# Reshaping a nanobody against a DM2 domain-containing protein

The starting design is a 120-residue nanobody with no reliable placement on its target, a DM2 domain-containing protein from Erythrobacteraceae. All structures and changes in binding here come from computation, not experiment.

Target sequence, possibly a single domain of the protein: MAGKNNALQKPVNVSSELQAVIGVATATRAQVTSKVWEYIKANGLQDSKDKRQINPDAKLGAVVGKDQLSMFKMTAAVSKHLS

Starting nanobody: EVQLVESGGGLVQPGGSLRLSCTTSTSIFRKLPVGWYRQAPGKQRELVASIFDDGSTDYADSMKGRFTISRDNARNTVFLEMNNLTTEDTAVYYCNAMYLVGGEPVGSYWGQGTQVTVSS

Predicted structure:
Amino acid sequence: MAGKNNALQKPVNVSSELQAVIGVATATRAQVTSKVWEYIKANGLQDSKDKRQINPDAKLGAVVGKDQLSMFKMTAAVSKHLS
Amino acid sequence: EVQLVESGGGLVQPGGSLRLSCTTSTSIFRKLPVGWYRQAPGKQRELVASIFDDGSTDYADSMKGRFTISRDNARNTVFLEMNNLTTEDTAVYYCNAMYLVGGEPVGSYWGQGTQVTVSS
């Protein structure tokens, strides 16, 4: 079942800190990424001069750190909260 | 749906080199920011290198100039060249491409990974 059961389709457990951001305790990795981006856009967390950079608020900062970071470093930090 | 396929992994001796590829059939890949990540057994997934839509690159400090990310838009492919490999580089390597709508990221795609094993 390659393709249909790739790593993106397997549910993962979400840490309590990340649950505060995305509102679910389990999700696929694709869903986690989408929900984090929904949160970022809803709260205006992309840097106005460089949309590749994220300026975390308090909730997202508990997951990724409070300093500005790139979208890819954010993705790495979010991955640490999935199991 | 966009699917990313990593390739180029395998068994290599310490000091050796490998070139990983991340390929998709869709032309939208040409402009997508892409990151290479790795995950060793029992460890968390970590960013290795990234290439942005303007061609700029960034590397994790631990790679110390041994890894190079590049892209070939004609082939819809992003490469990770890995040199002077050590056993600590053994991991599954994943690519991640950011999905853009109107030039803004809204999600991303992960590949299934390619195994790199550095062993004498």
């Amino acid at each position: 079942m390659a393709g249909k059961n790739n790593a993106l389709q397997k549910p993962v457990n979400v840490s309590s800190e990340l649950q505060a951001v995305i509102g679910v305790a389990t999700a696929t990795r694709a869903q986690v990424t989408s929900k984090v981006w929904e949160y970022i856009k809803a709260n205006g967390l992309q840097d106005s001069k460089d949309k590749r950079q994220i300026n975390p608020d308090a909730k997202l900062g508990a997951v990724v750190g409070k300093d500005q970071l790139s979208m890819f470093k954010m993705t790495a930090a979010v991955s640490k909260h999935l199991s | 749906e966009v699917q990313l396929v990593e390739s180029g992994g395998g068994l290599v001796q310490p000091g050796g080199s490998l070139r990983l590829s991340c390929t998709t059939s869709t032309s939208i890949f040409r402009k997508l920011p892409v990151g290479w990540y790795r995950q060793a057994p029992g460890k968390q997934r970590e960013l290795v290198a990234s290439i942005f839509d303007d061609g700029s690159t960034d590397y994790a400090d631990s790679m110390k100039g041994r890894f190079t990310i590049s892209r070939d838009n004609a082939r819809n492919t992003v490469f990770l060249e890995m040199n002077n490999l050590t056993t600590e580089d053994t991991a599954v390597y994943y690519c991640n491409a950011m999905y853009l709508v109107g030039g803004e990221p809204v999600g991303s795609y992960w590949g299934q990974g390619t195994q790199v094993t550095v062993s004498s």

Numbering runs sequentially along each chain, without an antibody scheme. Each variant makes one replacement in the baseline, the best design so far, and is compared with it.

## p.Asp58Met

Binder Asp58 lies in CDR2, the second binding loop, and has no assignable contacts. Gain, loss or no change from p.Asp58Met?

No change is predicted. Trading a charge for a hydrophobic chain leaves the placement uncertain, and the starting design remains the baseline.

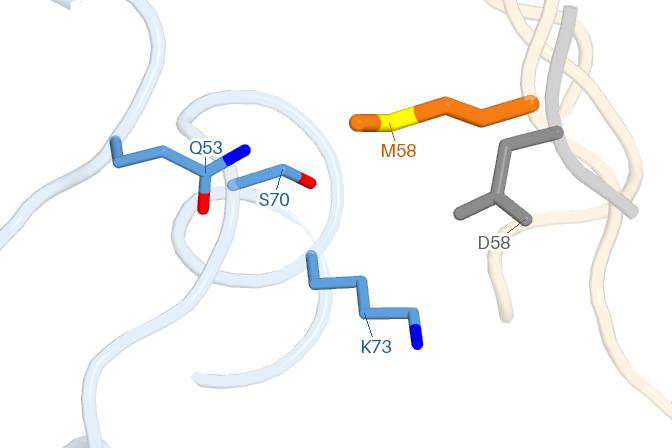
The p.Asp58Met site, with the old side chain gray, the new one orange, and target Gln53, Ser70 and Lys73 blue. Only one of the repeated predictions is pictured each time, with dashes for its possible hydrogen bonds; the text goes by what most predictions agree on, which may be fewer bonds.

## p.Tyr109Asn

Binder Tyr109, in CDR3, likewise has no known partner. How would you describe the impact of p.Tyr109Asn on binding?

Negligible, the prediction suggests. With a small amide in place of the ring, the nanobody still finds no settled position, so tyrosine stays.

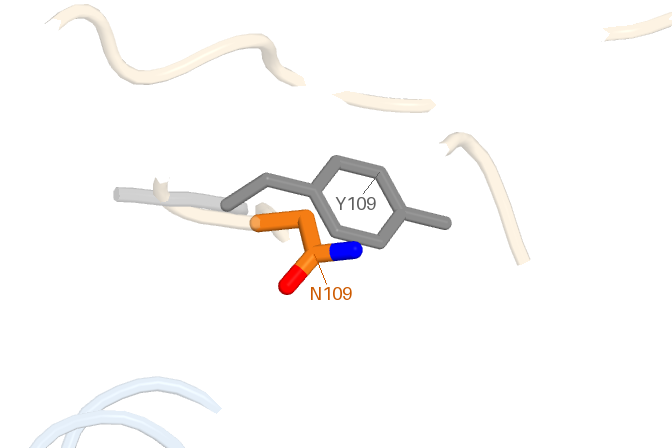
The p.Tyr109Asn site, with no target residue close enough to draw.

## p.Phe52Tyr

Binder Phe52 sits in CDR2, its contacts also undefined. Would p.Phe52Tyr hurt the binder's grip?

No, the predicted grip improves, and this variant becomes the baseline. The nanobody now has a credible placement, with Tyr52 against target Arg52, Met71 and Phe72. An aromatic ring suits those neighbours, although the contacts do not explain what the hydroxyl adds.

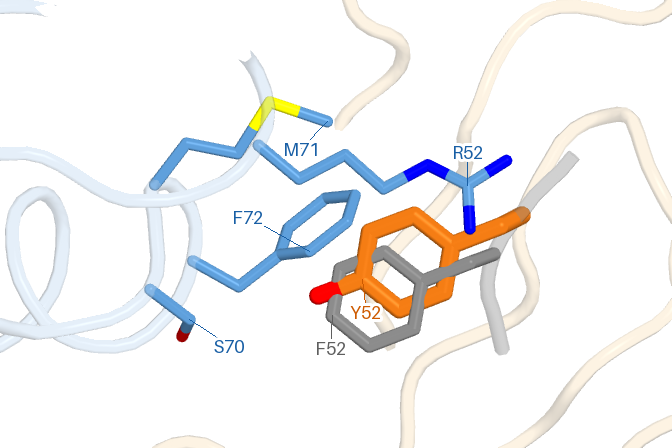
The p.Phe52Tyr site with target Arg52, Ser70, Met71 and Phe72.

## p.Gly35Lys

Binder Gly35, in CDR1, just grazes target Phe72. Does p.Gly35Lys make the association less stable?

Yes, the modelled association is far less stable, and glycine stays. The nanobody loses its defined placement, perhaps because a long, charged side chain cannot fit beside the target's ring.

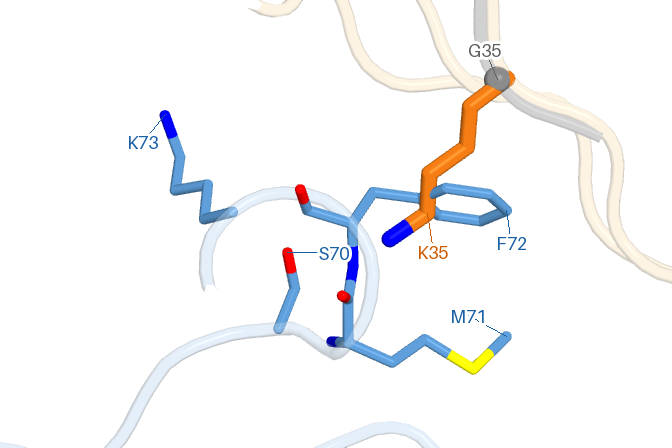
The p.Gly35Lys variant laid onto the baseline's pose, with target Met71, Phe72 and Lys73.

## p.Val106Phe

In CDR3, binder Val106 brushes target Ser34, Trp37 and Lys41. How would p.Val106Phe change the interaction?

It is expected to make little difference, so valine remains. Phenylalanine only skims target Ser34 and Trp37, suggesting that its extra hydrophobic surface goes largely unused.

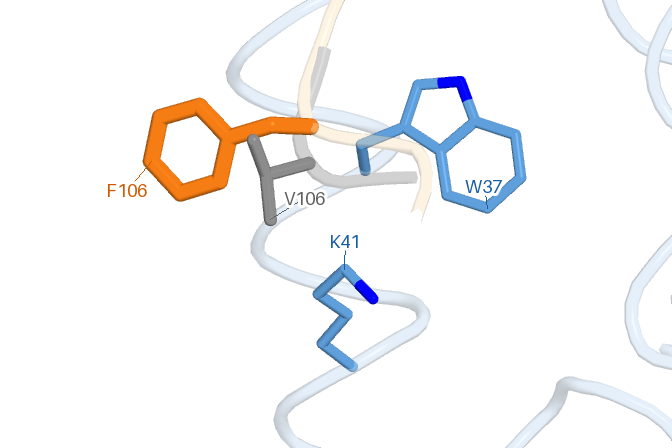
The p.Val106Phe site with target Trp37 and Lys41.

## p.Ser108Leu

Binder Ser108, also in CDR3, lightly touches target Thr33. Can you tell whether p.Ser108Leu compromises binding?

Predicted binding is intact but no better, and serine stays. Leucine rests against target Thr33, while the backbones of binder Gly102 and Gly103 gain hydrogen bonds to target Lys51 and Gln46, respectively. However, binder Pro33 and Tyr52 lose their packing against target Met71, so gains and losses may cancel.

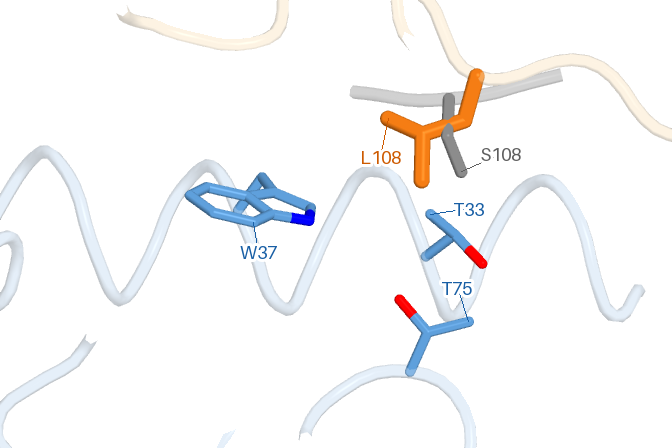
The p.Ser108Leu site with target Thr33, Trp37 and Thr75.

## p.Gly35Arg

Binder Gly35 makes only glancing contact with target Phe72. Gain, loss or no change from p.Gly35Arg?

A predicted loss, so the baseline stands. As with lysine, the placement becomes unreliable, which again suggests that a bulky, positive side chain is poorly accommodated here.

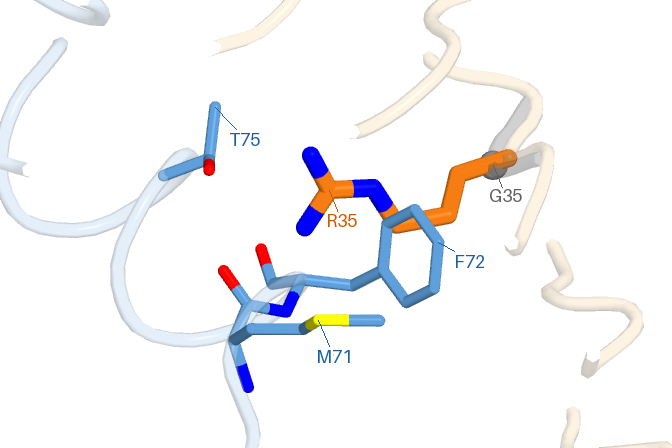
The p.Gly35Arg variant laid onto the baseline's pose, with target Met71, Phe72 and Thr75.

## p.Gly35Pro

Proline now replaces the same binder glycine at the edge of target Phe72. How would you describe the impact of p.Gly35Pro?

Strongly negative in the prediction, and glycine is kept. No dependable placement emerges. Proline restricts the backbone and, like lysine and arginine, fills space that glycine leaves open; either effect could matter.

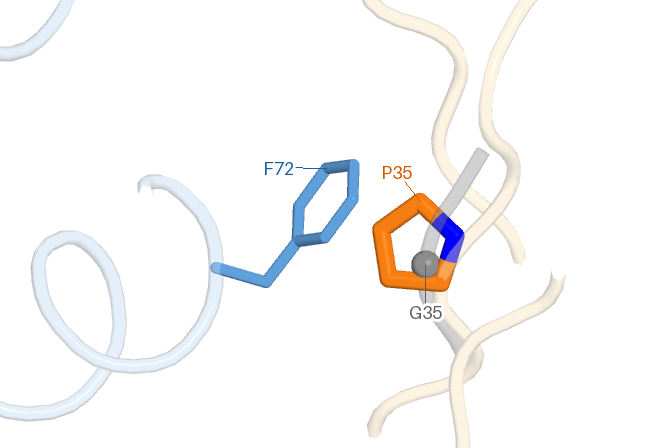
The p.Gly35Pro site with target Phe72.

## p.Pro105Phe

Binder Pro105, in CDR3, lies against target Trp37. Would p.Pro105Phe hurt the binder's grip?

No, the computed grip improves greatly, and Phe105 joins Tyr52 in the baseline. The new ring packs against both Thr33 and Trp37 on a target helix, and the nanobody shifts. Binder Asp58 gains a salt bridge to target Lys73, binder Leu100 meets target Met71, and the binder's Gly103 backbone hydrogen-bonds to target Gln46.

In exchange, binder Tyr52 stops packing against target Met71, and binder Ser56 loses a hydrogen bond to target Arg52. The broader aromatic contact and the new seating probably outweigh these costs.

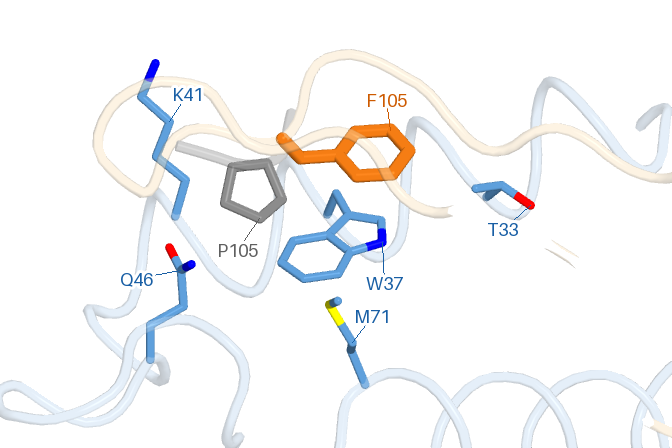
The p.Pro105Phe site with target Thr33, Trp37, Lys41, Gln46 and Met71.

## p.Ser108Thr

In this baseline, binder Ser108 still only grazes target Thr33. Does p.Ser108Thr make the association less stable?

Yes, predicted stability falls, so serine remains. Threonine makes the same faint contact, while the salt bridge from binder Asp58 to target Lys73 disappears. Branching next to the backbone may nudge the loop without adding useful packing.

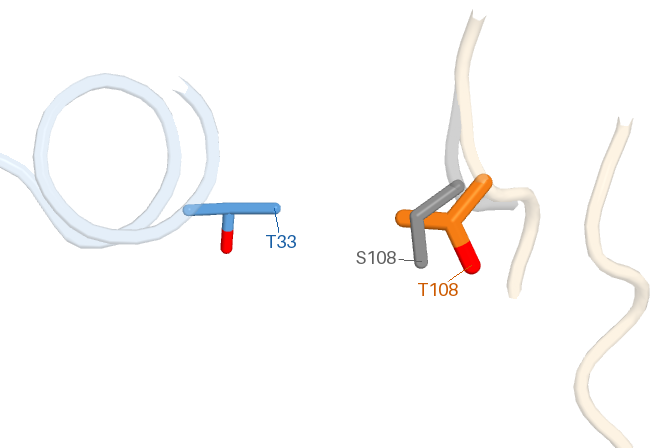
The p.Ser108Thr site with target Thr33.

## p.Pro33Trp

Binder Pro33, in CDR1, nestles against target Met71 and Phe72. How would p.Pro33Trp change the interaction?

It is predicted to weaken it, and the variant is dropped. Tryptophan keeps both contacts and reaches target Arg52, which also regains its hydrogen bond with binder Ser56. Yet binder Asp53 and Asp58 lose their respective salt bridges to target Arg52 and Lys73, and binder Arg45 approaches the like-charged target Arg29. The large ring seems to buy packing at the expense of charge pairing.

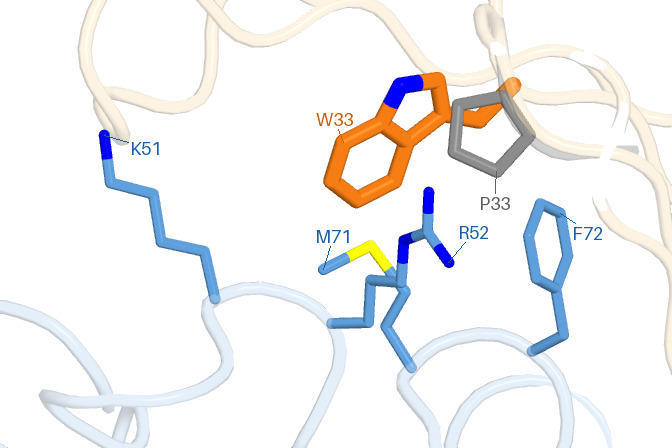
The p.Pro33Trp site with target Lys51, Arg52, Met71 and Phe72.

## p.Ser108Gly

This replacement removes the side chain of binder Ser108, a residue in slight contact with target Thr33. Can you tell whether p.Ser108Gly compromises binding?

Yes, predicted binding suffers badly, and serine stays. Glycine skims target Ala30 and Thr33, and the nanobody moves. Binder Asp58, Leu100 and Gly103 lose their respective links to target Lys73, Met71 and Gln46, while binder Arg45 nears target Arg29.

New hydrogen bonds, from binder Ser56 to target Arg52 and from the binder's Phe105 backbone to target Lys41, apparently cannot compensate. Glycine's flexibility may let CDR3 settle less favourably.

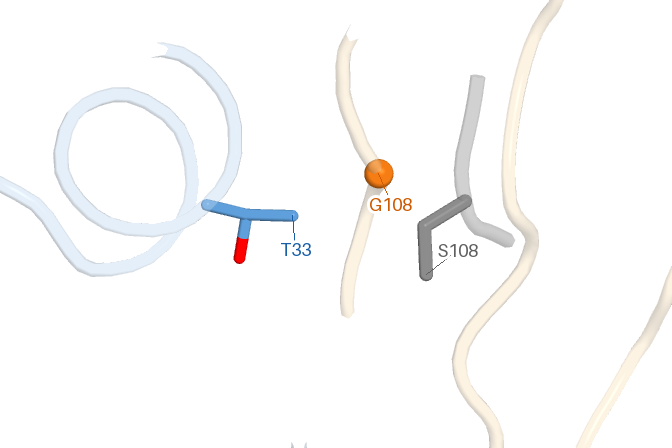
The p.Ser108Gly site with target Thr33.

## p.Pro33Asp

Aspartate now replaces binder Pro33, which rests on target Met71 and Phe72. Gain, loss or no change from p.Pro33Asp?

A predicted gain, and Asp33 enters the baseline. It preserves both contacts, packs against target Arg52 and forms a salt bridge with it. Tryptophan also reaches that arginine, so aspartate's advantage probably lies in offering the opposite charge with little bulk.

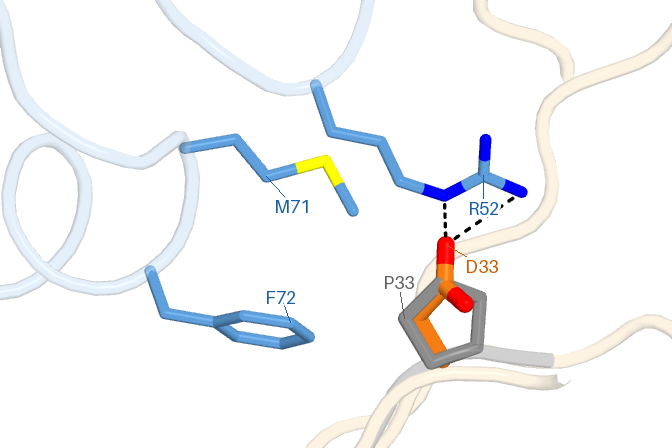
The p.Pro33Asp site with target Arg52, Met71 and Phe72.

## p.Leu100Val

Binder Leu100, in CDR3, leans on target Lys51 and Met71. How would you describe the impact of p.Leu100Val?

Negative, according to the prediction, so leucine is retained. Valine holds on to target Met71 but no longer packs against Lys51. Though also hydrophobic, it appears too short to span both.

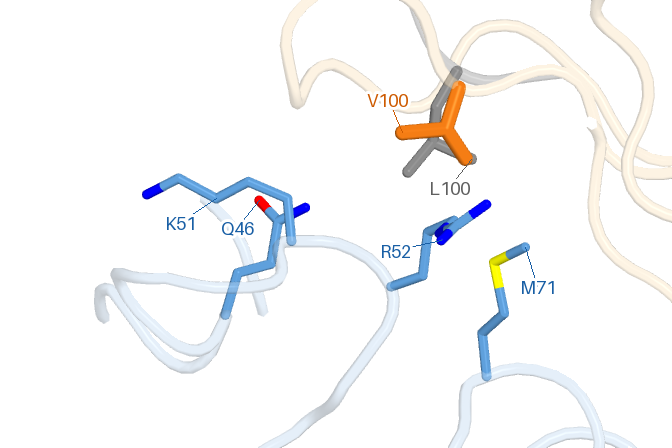
The p.Leu100Val site with target Gln46, Lys51, Arg52 and Met71.

## p.Phe105Trp

Binder Phe105 sits against target Thr33 and Trp37. Would p.Phe105Trp hurt the binder's grip?

No, binding is expected to hold steady, and the baseline keeps phenylalanine. Tryptophan retains both partners and adds target Ser34. The smaller ring may already supply most of the useful packing.

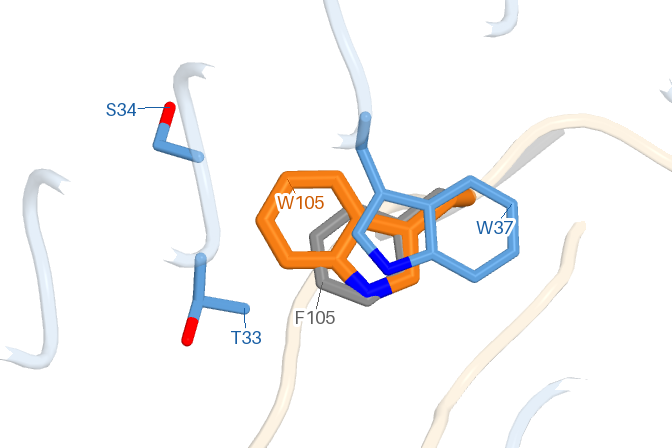
The p.Phe105Trp site with target Thr33, Ser34 and Trp37.

## p.Tyr52Phe

Binder Tyr52 now packs against target Arg52 and Phe72. Does p.Tyr52Phe, which restores the starting residue, make the association less stable?

No, computed stability is about the same, and tyrosine stays. Phenylalanine keeps both contacts, so the ring seems sufficient here. Tyrosine's earlier advantage may fade once other replacements support the interface.

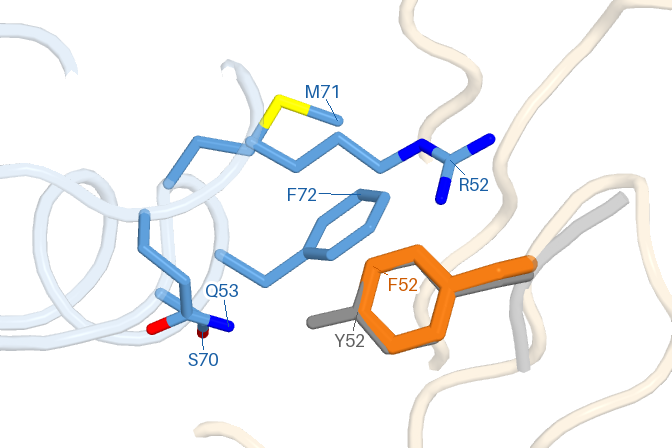
The p.Tyr52Phe site with target Arg52, Gln53, Ser70, Met71 and Phe72.

## p.Ser50Thr

Binder Ser50, in CDR2, lies against target Phe72. How would p.Ser50Thr change the interaction?

The modelled interaction hardly changes, so serine remains. Threonine meets the same ring, and its extra methyl group seems tolerated without bringing in a new partner.

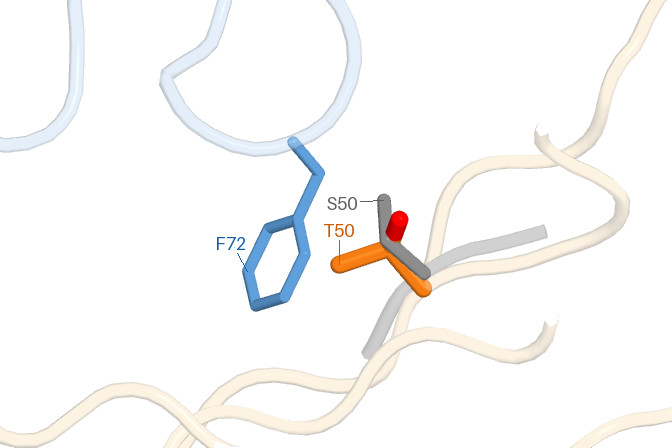
The p.Ser50Thr site with target Phe72.

## p.Ser108Arg

Binder Ser108 retains its marginal contact with target Thr33. Can you tell whether p.Ser108Arg compromises binding?

Yes, binding is predicted to weaken, and the baseline stands. Arginine packs against target Thr33 and hydrogen-bonds to it and to Thr75, while binder Met98 gains packing against target Trp37. These added contacts do not explain the loss, though confining a long, charged side chain may carry a cost.

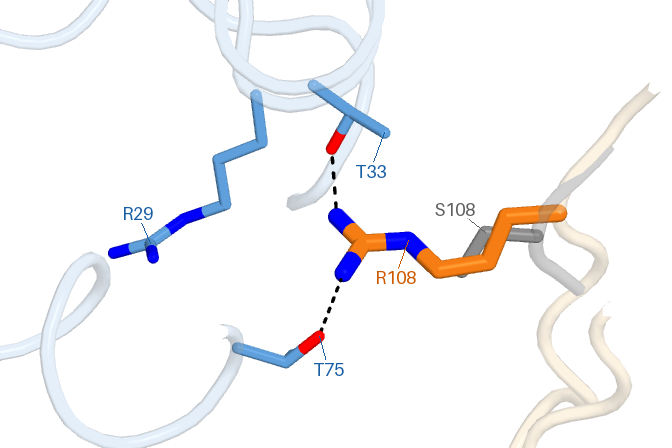
The p.Ser108Arg site with target Arg29, Thr33 and Thr75.

## The resulting design

The best design carries p.Pro33Asp, p.Phe52Tyr and p.Pro105Phe. It is predicted to bind far better than the starting nanobody, through a confidently modelled interface.

Final nanobody: EVQLVESGGGLVQPGGSLRLSCTTSTSIFRKLDVGWYRQAPGKQRELVASIYDDGSTDYADSMKGRFTISRDNARNTVFLEMNNLTTEDTAVYYCNAMYLVGGEFVGSYWGQGTQVTVSS

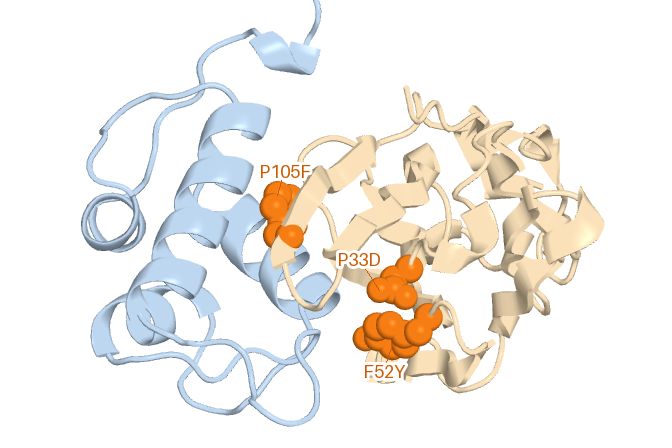
The whole final complex, with the target pale blue, the binder pale orange and the side chains that differ from the start as orange spheres.

## What this target wants from a binder

The predictions favour hydrophobic and aromatic packing around target Met71 and Phe72. Binder Tyr37, Leu47, Ser50, Tyr52 and Met98 surround Phe72, while binder Leu100 spans target Met71 and Lys51. In the developed interface, binder position 52 accepts tyrosine or phenylalanine, and position 50 serine or threonine. Target Thr33 and Trp37 are well served by an aromatic residue at binder position 105, either phenylalanine or tryptophan.

Around this core, the models favour acids facing the target's positive charges: binder Asp33 and Asp53 pair with target Arg52, and binder Glu104 with target Lys41. Hydrogen bonds join binder Tyr37 to the target's Phe72 backbone and the binder's Gly103 backbone to target Gln46. Binder framework residues Gln44 and Trp110 add packing against target Lys80 and Thr75, respectively.

On the binder, the predictions favour keeping Gly35 over lysine, arginine or proline, and Ser108 over glycine, threonine or arginine; leucine at 108 is neutral on an earlier baseline. They also argue against shortening Leu100 to valine or placing tryptophan at position 33, where extra packing comes with lost salt bridges.